# Reading substitutions in a nanobody designed against an acyl carrier protein

The target is an acyl carrier protein from Actinomycetes, possibly one domain of a larger chain.

Target sequence: MGGTLARLLADVAHVDEVPLDSHFFHDLGADSLVMAHFCARVRKRPDLPSVSMRDIYRHPTIRDLTAA

Starting nanobody: QVQLVETGGGLVQTGGSLRLSCKASGRTFSIKAMGWFRQAPGKERDFVAKITRRKGYTTYADSVKGRFTISRDNASNMVYLLMNNLKPEDTAVYYCAAAIRYVIPLRYERLYDYWGQGTQVTVSS

A model of the two together, with the target as the first chain:
Amino acid sequence: MGGTLARLLADVAHVDEVPLDSHFFHDLGADSLVMAHFCARVRKRPDLPSVSMRDIYRHPTIRDLTAA
Amino acid sequence: QVQLVETGGGLVQTGGSLRLSCKASGRTFSIKAMGWFRQAPGKERDFVAKITRRKGYTTYADSVKGRFTISRDNASNMVYLLMNNLKPEDTAVYYCAAAIRYVIPLRYERLYDYWGQGTQVTVSS
């Protein structure tokens, strides 16, 4: 679960890797547009639960998202 | 513990070309991405381009897209900026920068951990 989400985000954001504990905004430097694109890509995966922008703001690392 | 040295700056006429080089030394295994910034007199330091170490993802400022090309040679720890069709507004000190964290997008100077001393590029009318 977490590894798949991290790889999806890395592809969307054009970064080599997204560590599970990296804060999307403070550590990775993403903006809301990049994260909205990520959420859209997750919705296209039937093997993944959907992720909203509210989830992103409340759980701002891959580890936090997967623990919810 | 990473040192960056830029070379290749100089004076060039409008429409001309230059190639900047940046050599990284020290604990280069920790570098995740390298990039270029520039600072014109009286202005803030602005993002120019970046390239990631492993996959080679590139990002360019809108003002240089189609004219500048960032490239790398990981074996030599070199990053290059090929600057074509230069304009007077490209006149600035160009700085090489390196990030040791995975960061997206790599366009804000606060996300880069190490910096070179800069090389002057002057584009005459």

The site includes a loop from target H14 to P19, a second from G29 to D31, and neighboring helical residues such as L9, A13 and L28. The nanobody approaches with its CDR2 and CDR3 loops. Numbering is sequential along each chain, without an antibody scheme.

All structures and binding changes here are computed, not measured in the lab. Each mutant is compared with the reference, the best design up to that point.

## R54V

What happens when R54 in CDR2 becomes valine? Predicted binding is essentially unchanged, and the reference stays. Valine gives up arginine's hydrogen bond to the backbone of target D16, but still rests against that residue and bonds to it through its own backbone. The arginine side chain seems dispensable here.

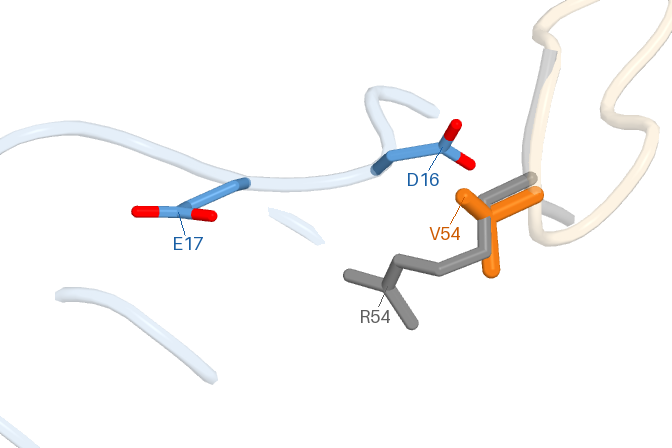
R54V beside target D16 and E17, with the old side chain gray, the new one orange and target residues blue. Dashes in these pictures mark polar contacts in a single prediction; the discussion ignores those that don't recur across predictions.

## Y102R

Can arginine stand in for Y102 in CDR3? The mutant comes out far behind in the prediction. Tyrosine lies along target V15, D16, E17 and P19 and hydrogen-bonds to E17, whereas the arginine mutant cannot be placed reliably. A positive charge might seem suited to this acidic loop, but the broad ring probably matters more.

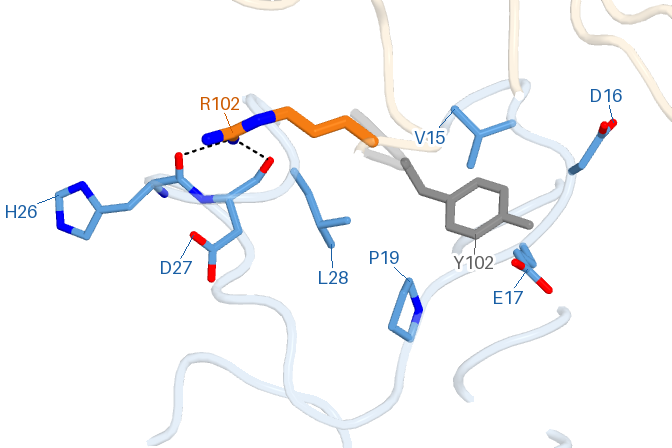
Y102R with target V15, D16, E17 and P19.

## P105G

How does glycine fare in place of P105 in CDR3? Predicted binding is improved, and this mutant becomes the reference. Proline touches target G29, while glycine keeps no consistent contact. The gain may come from freeing the backbone that proline's ring restrains.

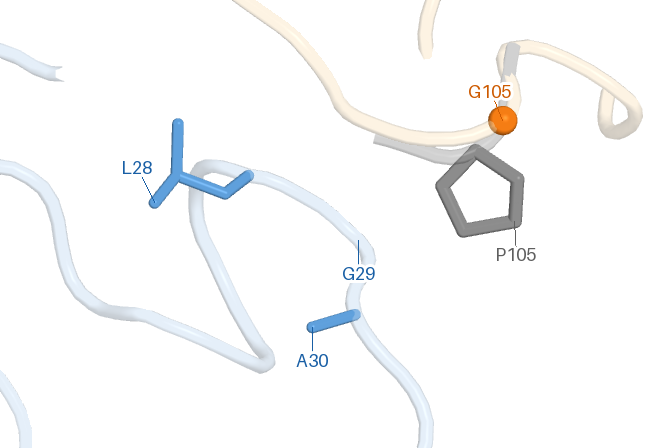
P105G near target L28, G29 and A30.

## I104V

What does shortening I104 in CDR3 to valine do? It is predicted to strengthen binding, so it joins P105G in the reference. Isoleucine reaches target A13, V15, L28, A30 and V34. Valine sits against L28, G29 and A30 and preserves the backbone hydrogen bond with L28. Binder K55 also gains a salt bridge to target D11, so a small shift in seating may offset the shorter reach.

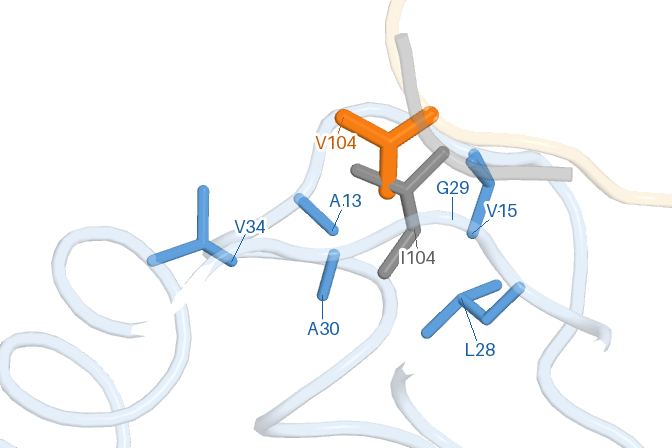
I104V among target A13, V15, L28, G29, A30 and V34.

## Y57V

Will valine serve at Y57 in CDR2? Predicted binding is sharply reduced. Tyrosine covers target H14 and V15, but valine reaches only H14. The salt bridge from binder K55 to target D11 disappears, as does binder Y102's contact with target D16. New polar contacts from binder K50, R54 and K55 apparently fail to compensate.

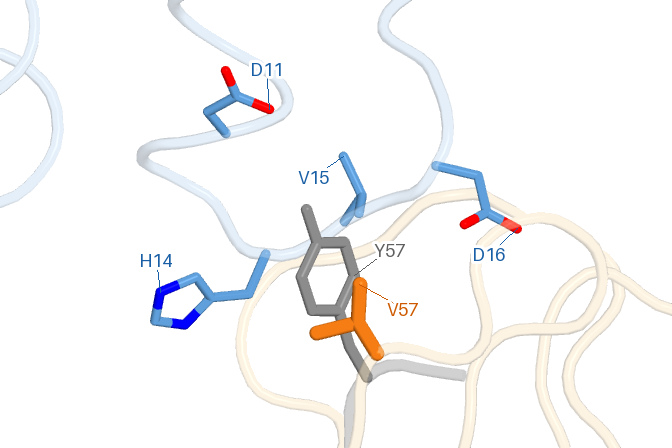
Y57V with target D11, H14, V15 and D16.

## R53F, I100T and V104I

What follows from combining R53F in CDR2 with I100T and V104I in CDR3? The mutant falls far behind in the prediction. Binder F53 retains the backbone hydrogen bond to target D16, neither residue at binder position 100 holds a lasting contact, and I104 regains target A13 and V15. These contacts do not explain the loss, and no single substitution can be blamed.

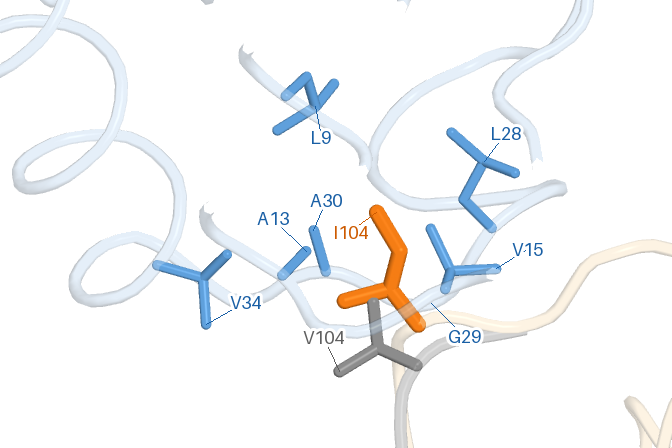
V104I with target A13, V15, L28 and A30.

## T52Y

How does the design respond to tyrosine at T52 in CDR2? This is predicted to weaken binding greatly. Threonine hydrogen-bonds to target D16, and with tyrosine no dependable binding arrangement emerges. Both carry a hydroxyl, but tyrosine holds it much farther out, on a ring that may not fit.

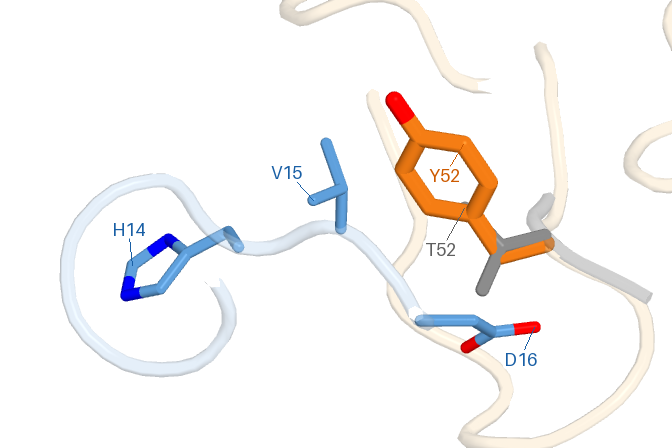
T52Y beside target H14, V15 and D16.

## Y57Q

What about glutamine at Y57 in CDR2? Predicted binding is greatly reduced. Where tyrosine leans on target H14 and V15, glutamine leaves the whole complex uncertain. A flexible polar chain may be a poor partner for that surface.

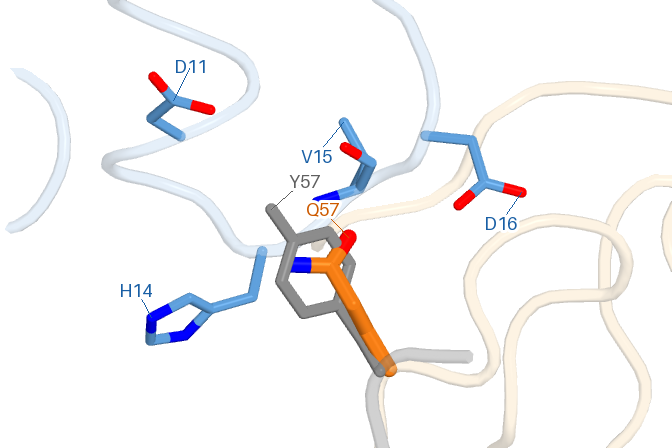
Y57Q with target D11, H14, V15 and D16.

## Y57P

And proline at Y57? The mutant comes out far behind in the prediction, with no trustworthy placement on the target. Besides removing the ring that meets target H14 and V15, proline restricts the backbone and lacks an amide hydrogen, which could distort CDR2.

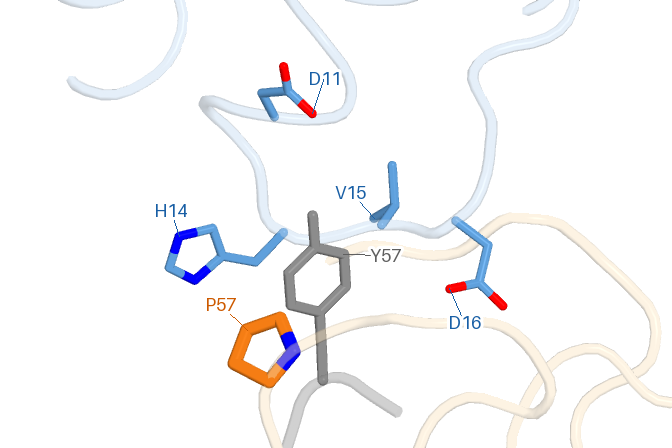
Y57P laid onto the earlier design's pose, with target D11, H14, V15 and D16.

## V104N

Does asparagine suit position 104 in CDR3? Replacing valine with it is predicted to weaken binding. Asparagine keeps the backbone bond with target L28, touches A13, L28 and A30, and hydrogen-bonds to the backbone of A13. Binder K50 and Y57 also gain bonds, to target H14 and D11. Taking an amide out of water into this nonpolar patch probably costs more than those bonds repay.

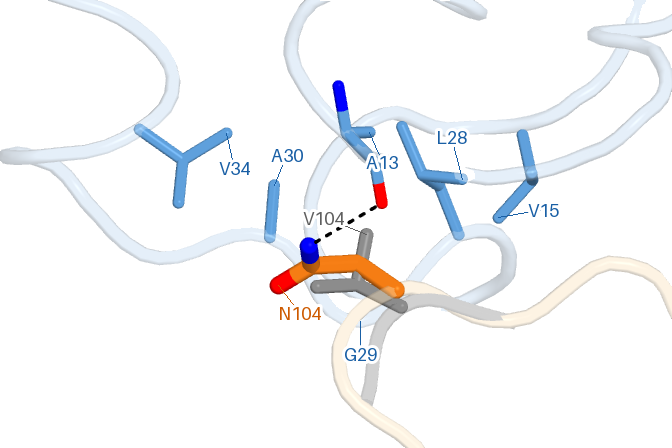
V104N among target A13, V15, L28 and A30.

## V103W

What if V103 in CDR3 grows to tryptophan? Predicted binding is strongly reduced. Valine only grazes target V15, D27 and L28, while tryptophan presses against D27, L28 and G29. More contact need not mean a better fit, and the large ring may disturb how neighboring CDR3 residues sit.

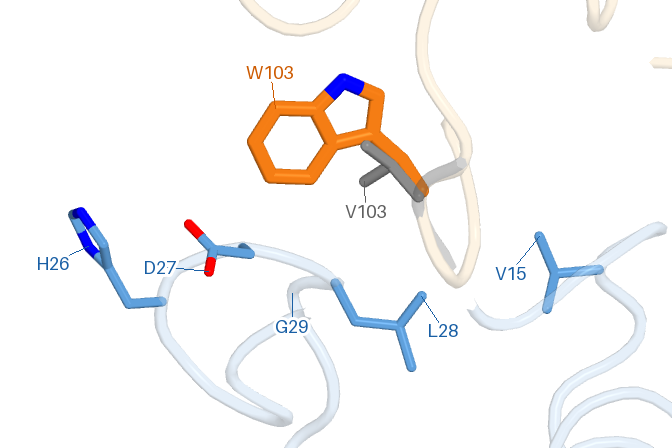
V103W with target V15, D27, L28 and G29.

## T52M

Can methionine take over from T52 in CDR2? The mutant lands far behind in the prediction and finds no convincing position on the target. Methionine lacks the hydroxyl that bonds to target D16. Together with T52Y, this suggests a need for a short polar side chain.

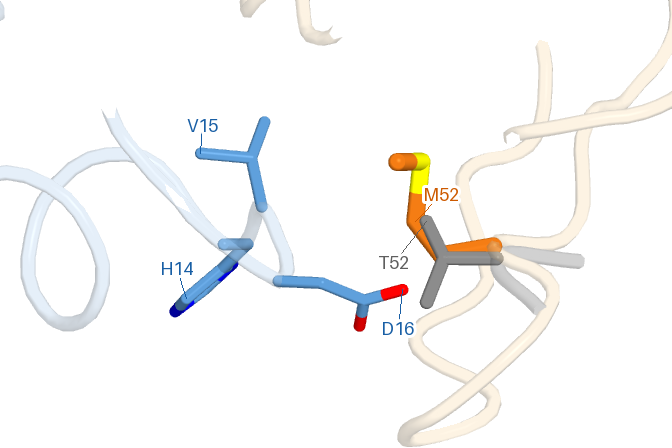
T52M beside target H14, V15 and D16.

## K50R, R53F and V104I

How do K50R and R53F in CDR2 fare with V104I in CDR3? The mutant comes out far ahead in the prediction and becomes the reference, keeping P105G and restoring the original I104.

Binder K50 only brushes target H14, whereas the longer arginine hydrogen-bonds to its backbone. F53 keeps the backbone bond to target D16, and I104 nestles among target L9, A13, V18, L28 and A30. Binder T52 now also rests against target D16, R54 forms a salt bridge with target E17, and G105 makes a backbone bond with target L28. The K55 salt bridge to target D11 and the Y102 hydrogen bond to target E17 are lost.

R53F and V104I also appear in the earlier combination with I100T, so the contrast could reflect adding R50, keeping I100, or both.

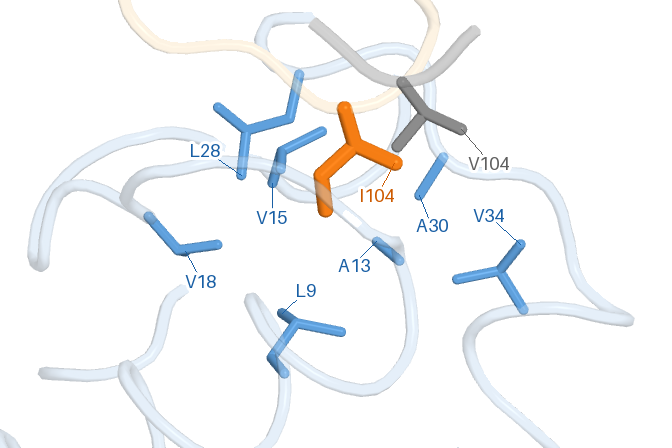
V104I among target L9, A13, V18, L28 and A30.

## F53Y, I104P and G105E

What comes of F53Y in CDR2 alongside I104P and G105E in CDR3? Predicted binding is heavily reduced, and the binder's placement becomes unreliable. In the reference, binder F53 bonds through its backbone to target D16, and I104 and G105 do so to target L28. Proline cannot donate a backbone hydrogen bond, and glutamate adds bulk and charge near an acidic surface. Either could contribute, but the substitutions are not separated.

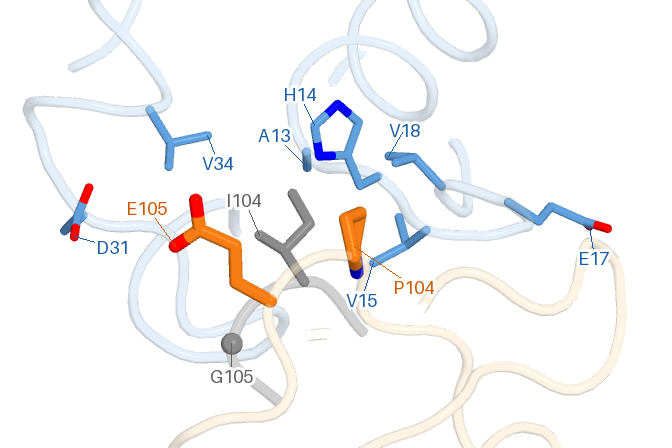
I104P and G105E laid onto the earlier design's pose, with target A13, V15, V18, D31 and V34.

## T52W, R54L and R110T

What is the effect of T52W and R54L in CDR2 with R110T in CDR3? Together they are predicted to weaken binding severely. The binder shifts to another face, with W52 against target M1 and P49 and L54 against target D47. The original residues' links to target D16 and E17 vanish, as do R110's hydrogen bonds to the backbone of target F25 and H26. Bulk at position 52 is a plausible cause, though it is not isolated here.

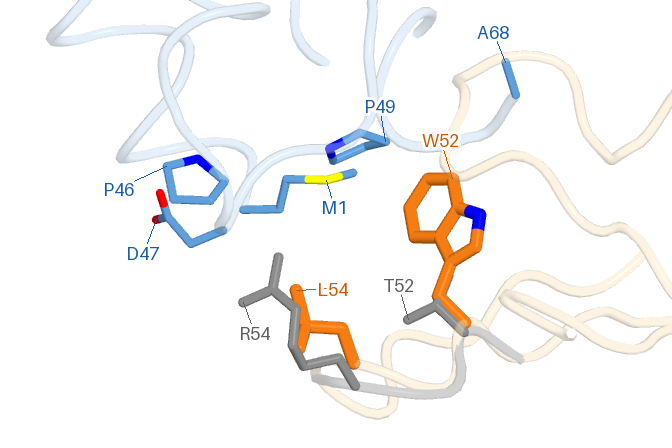
T52W and R54L, with the old binder laid onto the new pose, near target M1, D47 and P49.

## Y57G

What happens when Y57 in CDR2 becomes glycine? Predicted binding is about unchanged, and the reference stays. Glycine only skims target H14 and loses V15, which binder T52 now touches. The ring is therefore not essential in this design. Glycine may let the loop adjust as valine, glutamine and proline cannot, or the newer reference may simply be more forgiving.

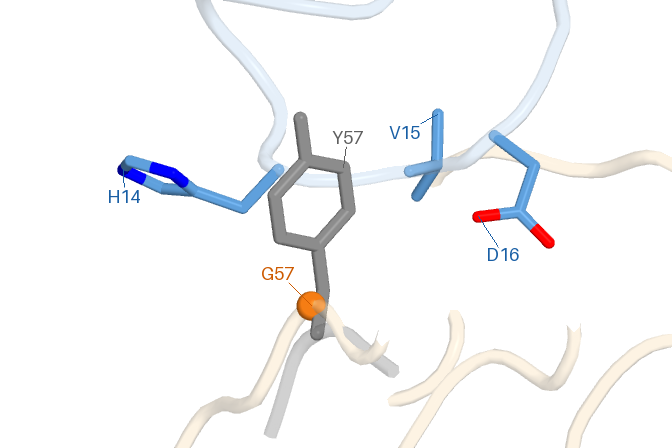
Y57G beside target H14, V15 and D16.

## What the predictions favor at this site

The best design overall carries K50R, R53F and P105G. Its interface is confidently modelled, and it comes out far ahead of the start in the prediction.

Final nanobody: QVQLVETGGGLVQTGGSLRLSCKASGRTFSIKAMGWFRQAPGKERDFVARITFRKGYTTYADSVKGRFTISRDNASNMVYLLMNNLKPEDTAVYYCAAAIRYVIGLRYERLYDYWGQGTQVTVSS

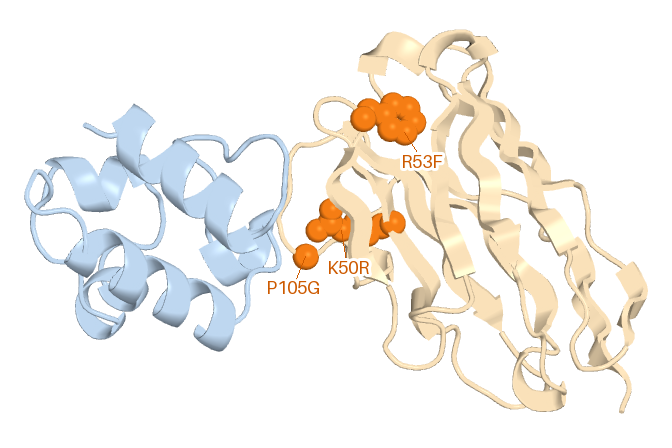
The final complex, with the target pale blue, the binder pale orange and side chains that differ from the start as orange spheres.

In CDR2, the predictions favor a close grip on target D16, using a small hydroxyl side chain at binder position 52 and the backbone of positions 53 to 55. R50 reaches the backbone of target H14, though its benefit appears only in combination. Position 54 tolerates valine. At 57, tyrosine is the safer choice, with glycine tolerated in the final design.

In CDR3, they favor tyrosine at 102 along the acidic loop, a modest side chain at 103, and a branched hydrophobic residue at 104 facing target L28 and A30. Whether valine or isoleucine does better there seems to depend on the other substitutions. Glycine at 105 can add a backbone bond to target L28, while R110 holds the backbone of target F25 and H26.

The predictions argue against long or bulky residues at binder position 52, valine, glutamine or proline at 57, arginine at 102, tryptophan at 103 and asparagine at 104.